A lone tryptophan sits near the C-terminal end of HhA, the small bacterial protein that served as the target here. It belongs to a helical surface where hydrophobic side chains lie beside charged and polar ones.

The target sequence was: MIHLFSAGIKMAKTKQEWLYQLRRCSSVNTLEKIIHKNRDSLLNSERESFNSAADHRLAELITGKLYDRIPKEIWKYVR

The starting design, a 91-residue minibinder, was: SNKLVVEDFRTDLNRIMRTLTIKLIFAKEGKLSVKELEKEIKKQEKKAKRYLKRALKKSSLKKEIKKLAKKAEKKFKKIKKDFKKIKKAKQ

Backbone model:
């Protein structure tokens, strides 16, 4: 199974792989476009990982800080 | 699918509310002006309306989508109330 991508088989990305990709965007508007662009191509197994990475990146863009783990204080703002 | 459209709309609305909640805190801390916060509330409200229209076009689950929109309207009213308190406190 060395060449799964050359056979056209799509492998599910982890949260960290999605976050690495999403860190290329520098604005909330760009992040929003990327979120909506990817929705139709997401594997069902990727939905949780993608949404978690997107929420992580959104918090980084709003606060202007990069985090390895979003502080619990920031998650308290959403309810 | 119809259910995925509803869940995507829910996720979009949750992100709007997260953004506004954090920006309300920034305004209380003096990191965001009253004028910038007001502009952001209006921007996010227009975005929520755009997402609602798109979700209604993509899915036959109209009742579920409208229920989510009604919940968002209540949260916007609370955010606007909190905004008015911040504006009054800075007068």
């Amino acid at each position: 199974m060395i060449h799964l991508f050359s056979a056209g088989i799509k492998m599910a990305k982890t949260k960290q792989e999605w976050l690495y990709q999403l860190r290329r965007c520098s604005s909330v508007n760009t992040l929003e476009k990327i979120i909506h662009k990817n929705r139709d191509s997401l594997l069902n197994s990727e939905r949780e990982s993608f949404n978690s990475a997107a929420d992580h990146r959104l918090a980084e863009l709003i606060t202007g800080k990069l985090y390895d783990r979003i502080p619990k204080e920031i998650w308290k703002y959403v309810r | 699918s119809n259910k995925l459209v509803v869940e995507d709309f829910r996720t979009d609305l949750n992100r709007i509310m997260r953004t506004l909640t954090i920006k309300l805190i920034f305004a209380k801390e003096g990191k965001l002006s009253v004028k910038e916060l007001e502009k952001e509330i209006k921007k996010q409200e227009k975005k929520a309306k755009r997402y609602l229209k798109r979700a209604l076009k993509k899915s036959s689950l109209k009742k579920e989508i409208k229920k989510l929109a009604k919940k968002a309207e209540k949260k916007f009213k609370k955010i606007k109330k909190d905004f008015k308190k911040i504006k009054k406190a800075k007068q």

All structures and outcomes here were computed rather than measured, with changes in binding taken from how a predictive model rated each variant's interface. Each candidate was made from, and compared with, the baseline, meaning the best design up to that point.

The binder began with its first helix lying across the site. Its D8, D12, R15 and R18 met the target's charged R39, R47 and D55, while its T19, T21, I22, I25 and F26 lay against the target's I62, T63, I74 and Y77.

The first candidate, K43Q, left predicted binding essentially unchanged. Position 43 is on the binder's second helix, and neither lysine nor glutamine made lasting contact with the target. The baseline stood.

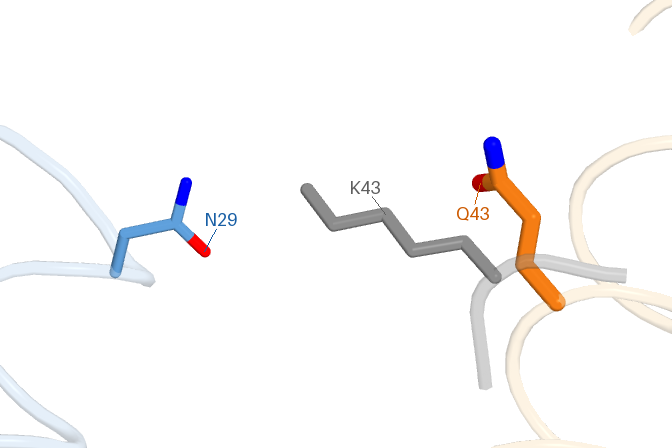
K43Q near the target's N29, with the old side chain in gray, the new one in orange and target residues in blue. In every panel, a dashed line is a polar contact in that particular model; the text follows the consensus of the predictions, so the two can differ.

I22T/F26L was predicted to weaken binding and was dropped. On the first helix, I22 had rested against the target's I62 and I74, and F26 against I62 and T63. The replacements each reached only I62. A more polar threonine and a smaller leucine probably covered this largely hydrophobic patch less well, though their effects could not be separated.

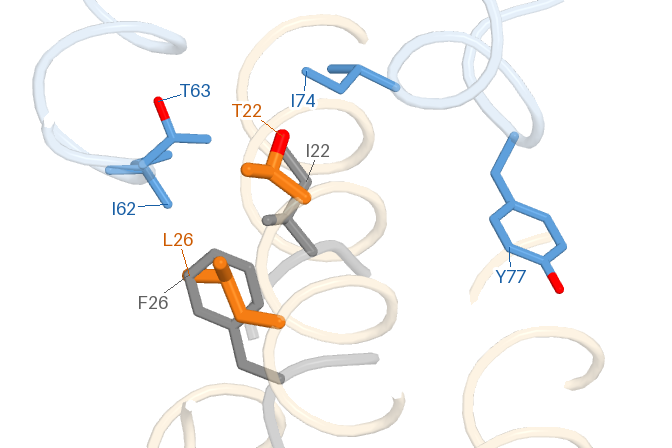
I22T/F26L with the target's I62, T63, I74 and Y77.

D8E came out level in the prediction and was not kept. Early in the first helix, D8 had leaned on the target's R39, made a backbone hydrogen bond to it, and formed salt bridges with both R39 and R47. Glutamate preserved the packing and hydrogen bond but neither bridge, while the binder's T11 gained a hydrogen bond to R39.

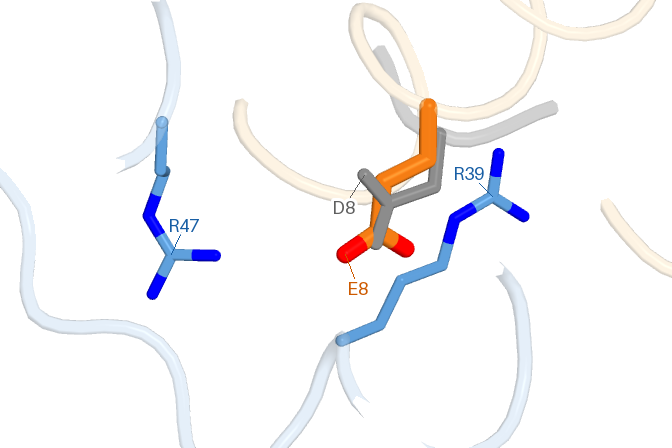
D8E with the target's R39 and R47.

D8I was expected to reduce affinity sharply. Isoleucine still touched the target's R39, but the backbone hydrogen bond and both salt bridges disappeared. A hydrocarbon side chain offers two arginines no countercharge, which likely contributed to the loss.

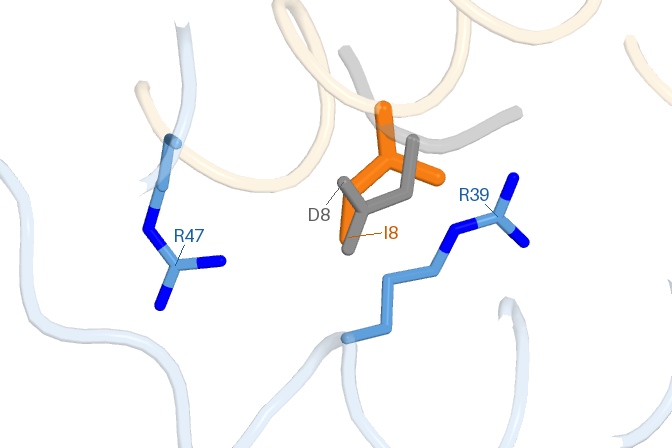
D8I beside the target's R39 and R47.

D8S also fell behind in the prediction, though less steeply. Serine made the same contacts with the target's R39 as glutamate had, yet only glutamate matched the baseline. This suggested that negative charge helped even without a defined salt bridge, and that a small polar group was a partial substitute. D8 stayed.

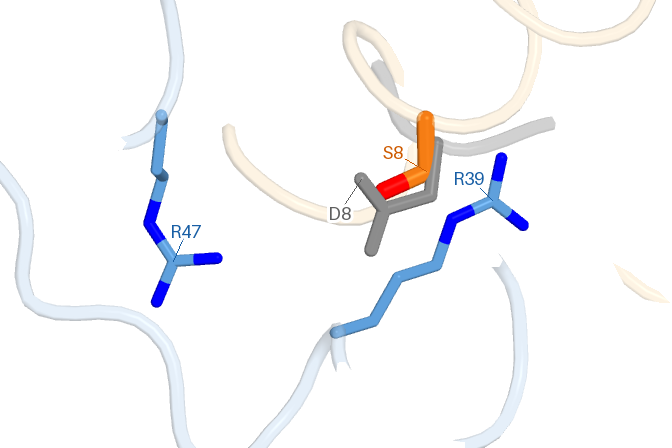
D8S alongside the target's R39 and R47.

R15E was computed to be strongly unfavorable. From the middle of the first helix, R15 had lain along the target's I35, D55 and L58, hydrogen-bonded to N51, including its backbone, and formed a salt bridge with D55. With glutamate, the model could no longer place the binder reliably. Shortening this side chain and reversing its charge beside D55 presumably removed an anchor.

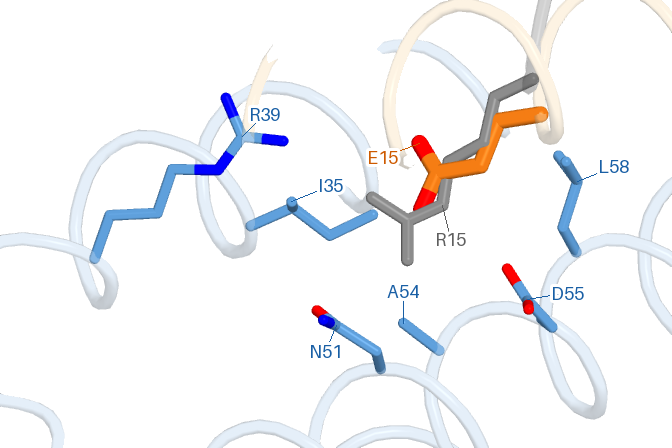
R15E with the target's I35, R39, N51, A54, D55 and L58.

R15Q/R18E was predicted to weaken binding greatly, and R15 was again retained. One turn beyond it, R18 had made its own salt bridge to the target's D55 and packed against D55, W75 and V78. The paired edits removed both positive charges and brought in a negative one, and no dependable binding geometry emerged. Repulsion from D55 was plausible, but neither edit could be blamed individually.

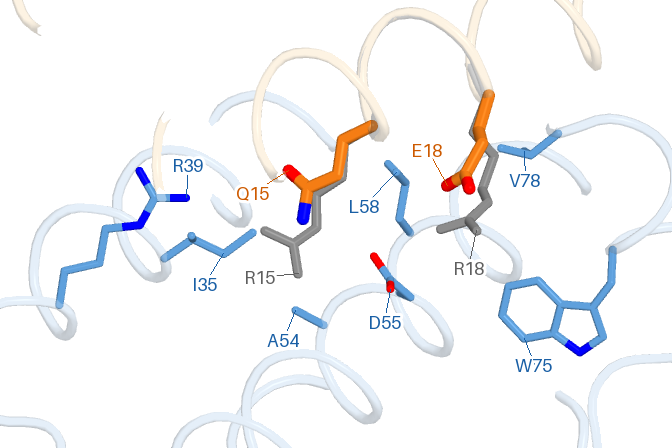
R15Q/R18E laid onto the earlier design's pose, with target residues including D55, L58, W75 and V78.

I25V made little difference to expected affinity, so isoleucine remained. Late in the first helix, I25 had touched the target's Y77, and the shorter valine found no stable partner. That contact apparently contributed little.

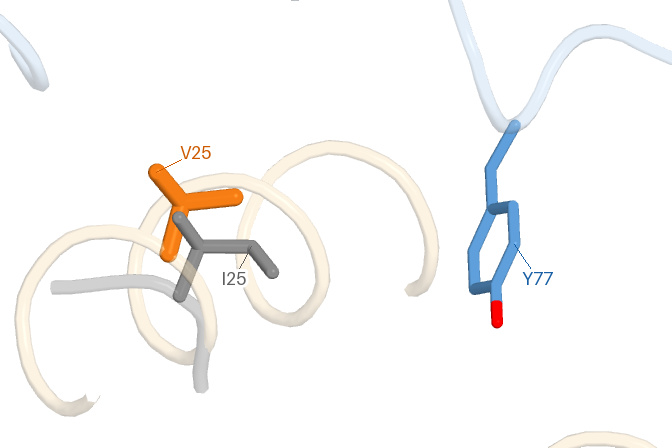
I25V next to the target's Y77.

R18K was predicted to strengthen binding and became the baseline. Lysine kept arginine's salt bridge to the target's D55 and its packing against D55, W75 and V78. With the same partners before and after, the contacts did not explain the gain.

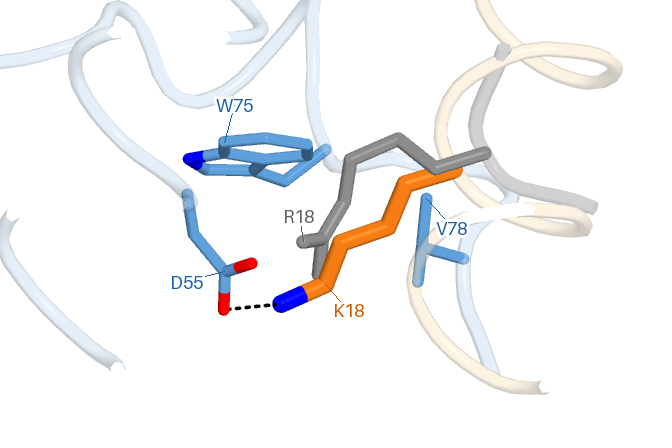
R18K with the target's D55, W75 and V78.

E7W/K18W was computed to be roughly neutral and was set aside. On the first helix, E7 had only grazed the target's R47, and W7 held no consistent contact. W18 gave up the salt bridge to D55 but retained lysine's packing, added the target's L58, A59, I74 and Y77, and hydrogen-bonded to the I74 backbone. Meanwhile, the binder's R15, T21 and F26 each lost a packing partner, so the bulky ring may have gained contact at its neighbors' expense.

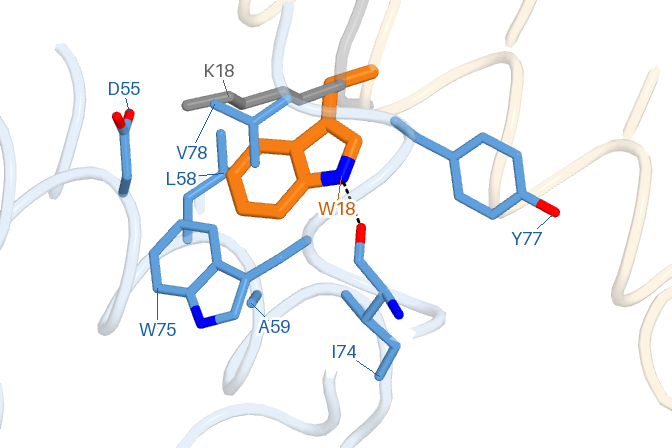
K18W among the target's D55, L58, A59, I74, W75, Y77 and V78.

D8S/K43L was expected to reduce affinity and was not adopted. Serine again held on to the target's R39 without either salt bridge. K43 had merely brushed the target's N29, and leucine made no lasting contact. The earlier result for D8S alone made the lost negative charge the likelier cause.

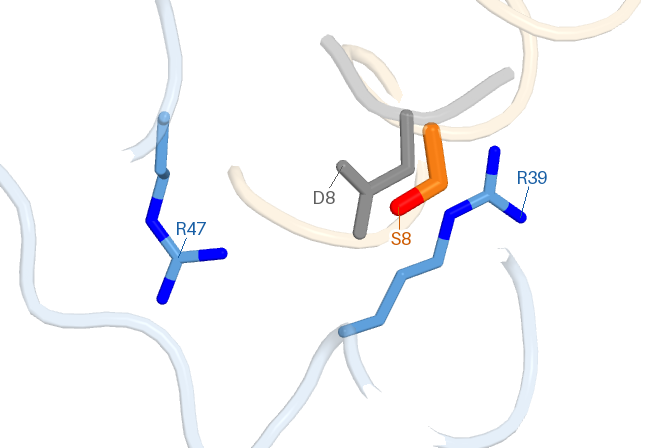
D8S, from the paired edit, with the target's R39 and R47.

K43Q, now tried with K18 in place, again came out even in the prediction. Glutamine gave up the faint contact with the target's N29, consistent with a position at the fringe of the site. The baseline was unchanged.

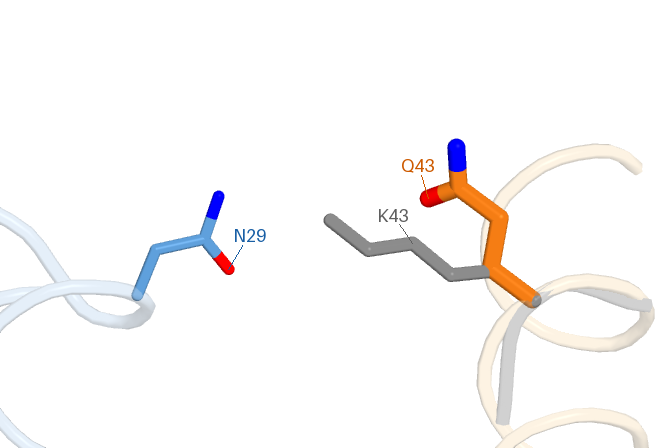
K43Q beside the target's N29.

I22V/I86L was computed to be favorable, and both edits were carried forward. I22 had been touching the target's A59, I62 and I74, and valine kept the latter two while exchanging A59 for W75. Unlike the similarly sized threonine, it kept the position fully hydrophobic. Position 86, on the third helix, had no regular target contact before or after. A better fit at 22 was plausible, but an indirect effect from 86 could not be excluded.

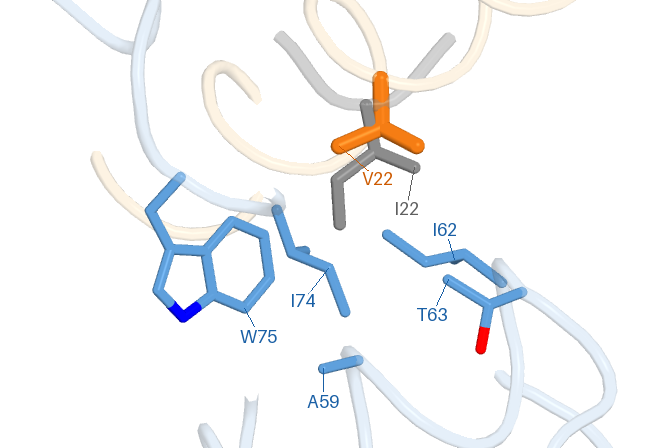
I22V with the target's A59, I62, T63, I74 and W75.

K18I came out ahead in the prediction and joined the baseline. Lysine had formed a salt bridge with the target's D55 and packed against W75 and V78. Isoleucine lost the bridge but nestled among D55, L58, A59, W75 and V78. Elsewhere, the binder's T11 and N14 gained contacts, while its D8 lost the bridge to R47 and its D12 a hydrogen bond to H36. The mostly hydrophobic hollow seemed to suit a compact nonpolar residue better than a long charged one, perhaps because the binder's R15 already paired with D55.

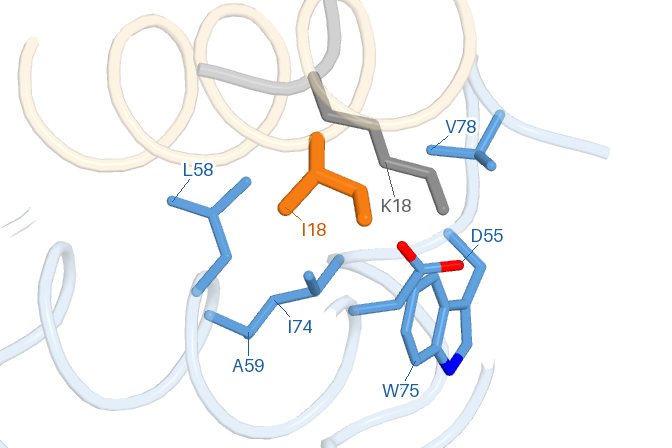
K18I among the target's D55, L58, A59, I74, W75 and V78.

With T11H, expected affinity held steady, and threonine was retained. On the first helix, T11 had hydrogen-bonded to the target's R39 and rested on N51. Histidine kept only the N51 contact, while the binder's D8 regained its bridge to R47, possibly offsetting the loss.

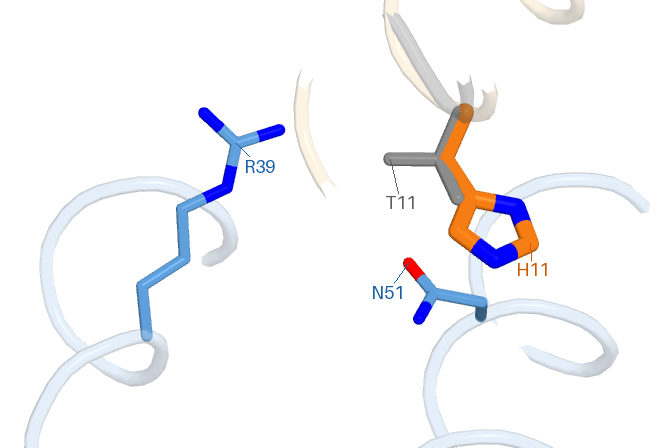
T11H with the target's R39 and N51.

L4I had no appreciable effect on predicted binding and was not taken up. Near the binder's N-terminus, L4 had packed against the target's R47, whereas isoleucine only skimmed N44 and R47. The binder's D8 again recovered its bridge to R47, and snug packing at this edge appeared dispensable.

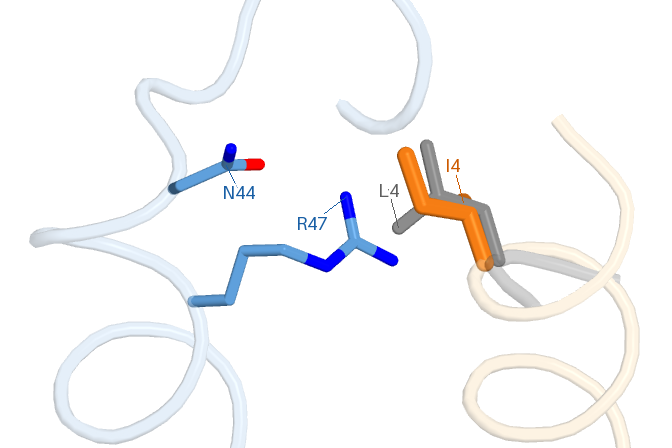
L4I near the target's N44 and R47.

The best design overall carried R18I/I22V/I86L, with position 18 having passed through lysine. It came out far ahead of the start in the prediction, with a confidently modelled interface in which the third helix also met the target's K76, Y77 and V78.

Its sequence was: SNKLVVEDFRTDLNRIMITLTVKLIFAKEGKLSVKELEKEIKKQEKKAKRYLKRALKKSSLKKEIKKLAKKAEKKFKKIKKDFKKLKKAKQ

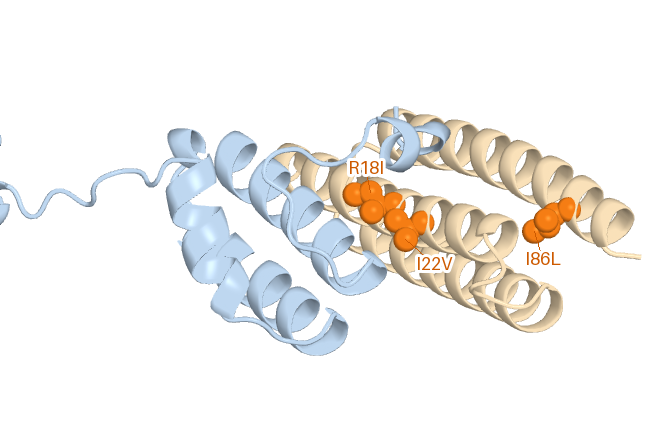
The final complex, with the target in pale blue, the binder in pale orange and side chains that differ from the start as orange spheres.

For this target, the predictions favored a helix with charged anchors followed by a hydrophobic stretch. Binder position 8 did best with an acidic side chain facing the target's R39 and R47, and position 15 with arginine reaching the target's N51 and D55. Position 18 preferred a compact hydrophobic residue, isoleucine, against the target's L58, A59, W75 and V78, where tryptophan in a paired edit brought no net gain. Valine at 22 and phenylalanine at 26 covered the target's I62, T63 and I74 in the best design, while positions 4, 11, 25 and 43 tolerated the edits tried. The changes to avoid, by these predictions, were removing the charge at 8, especially for a hydrophobic residue, placing acidic side chains beside the target's D55 at the cost of R15, and trading the hydrophobic pair at 22 and 26 for a smaller, more polar one.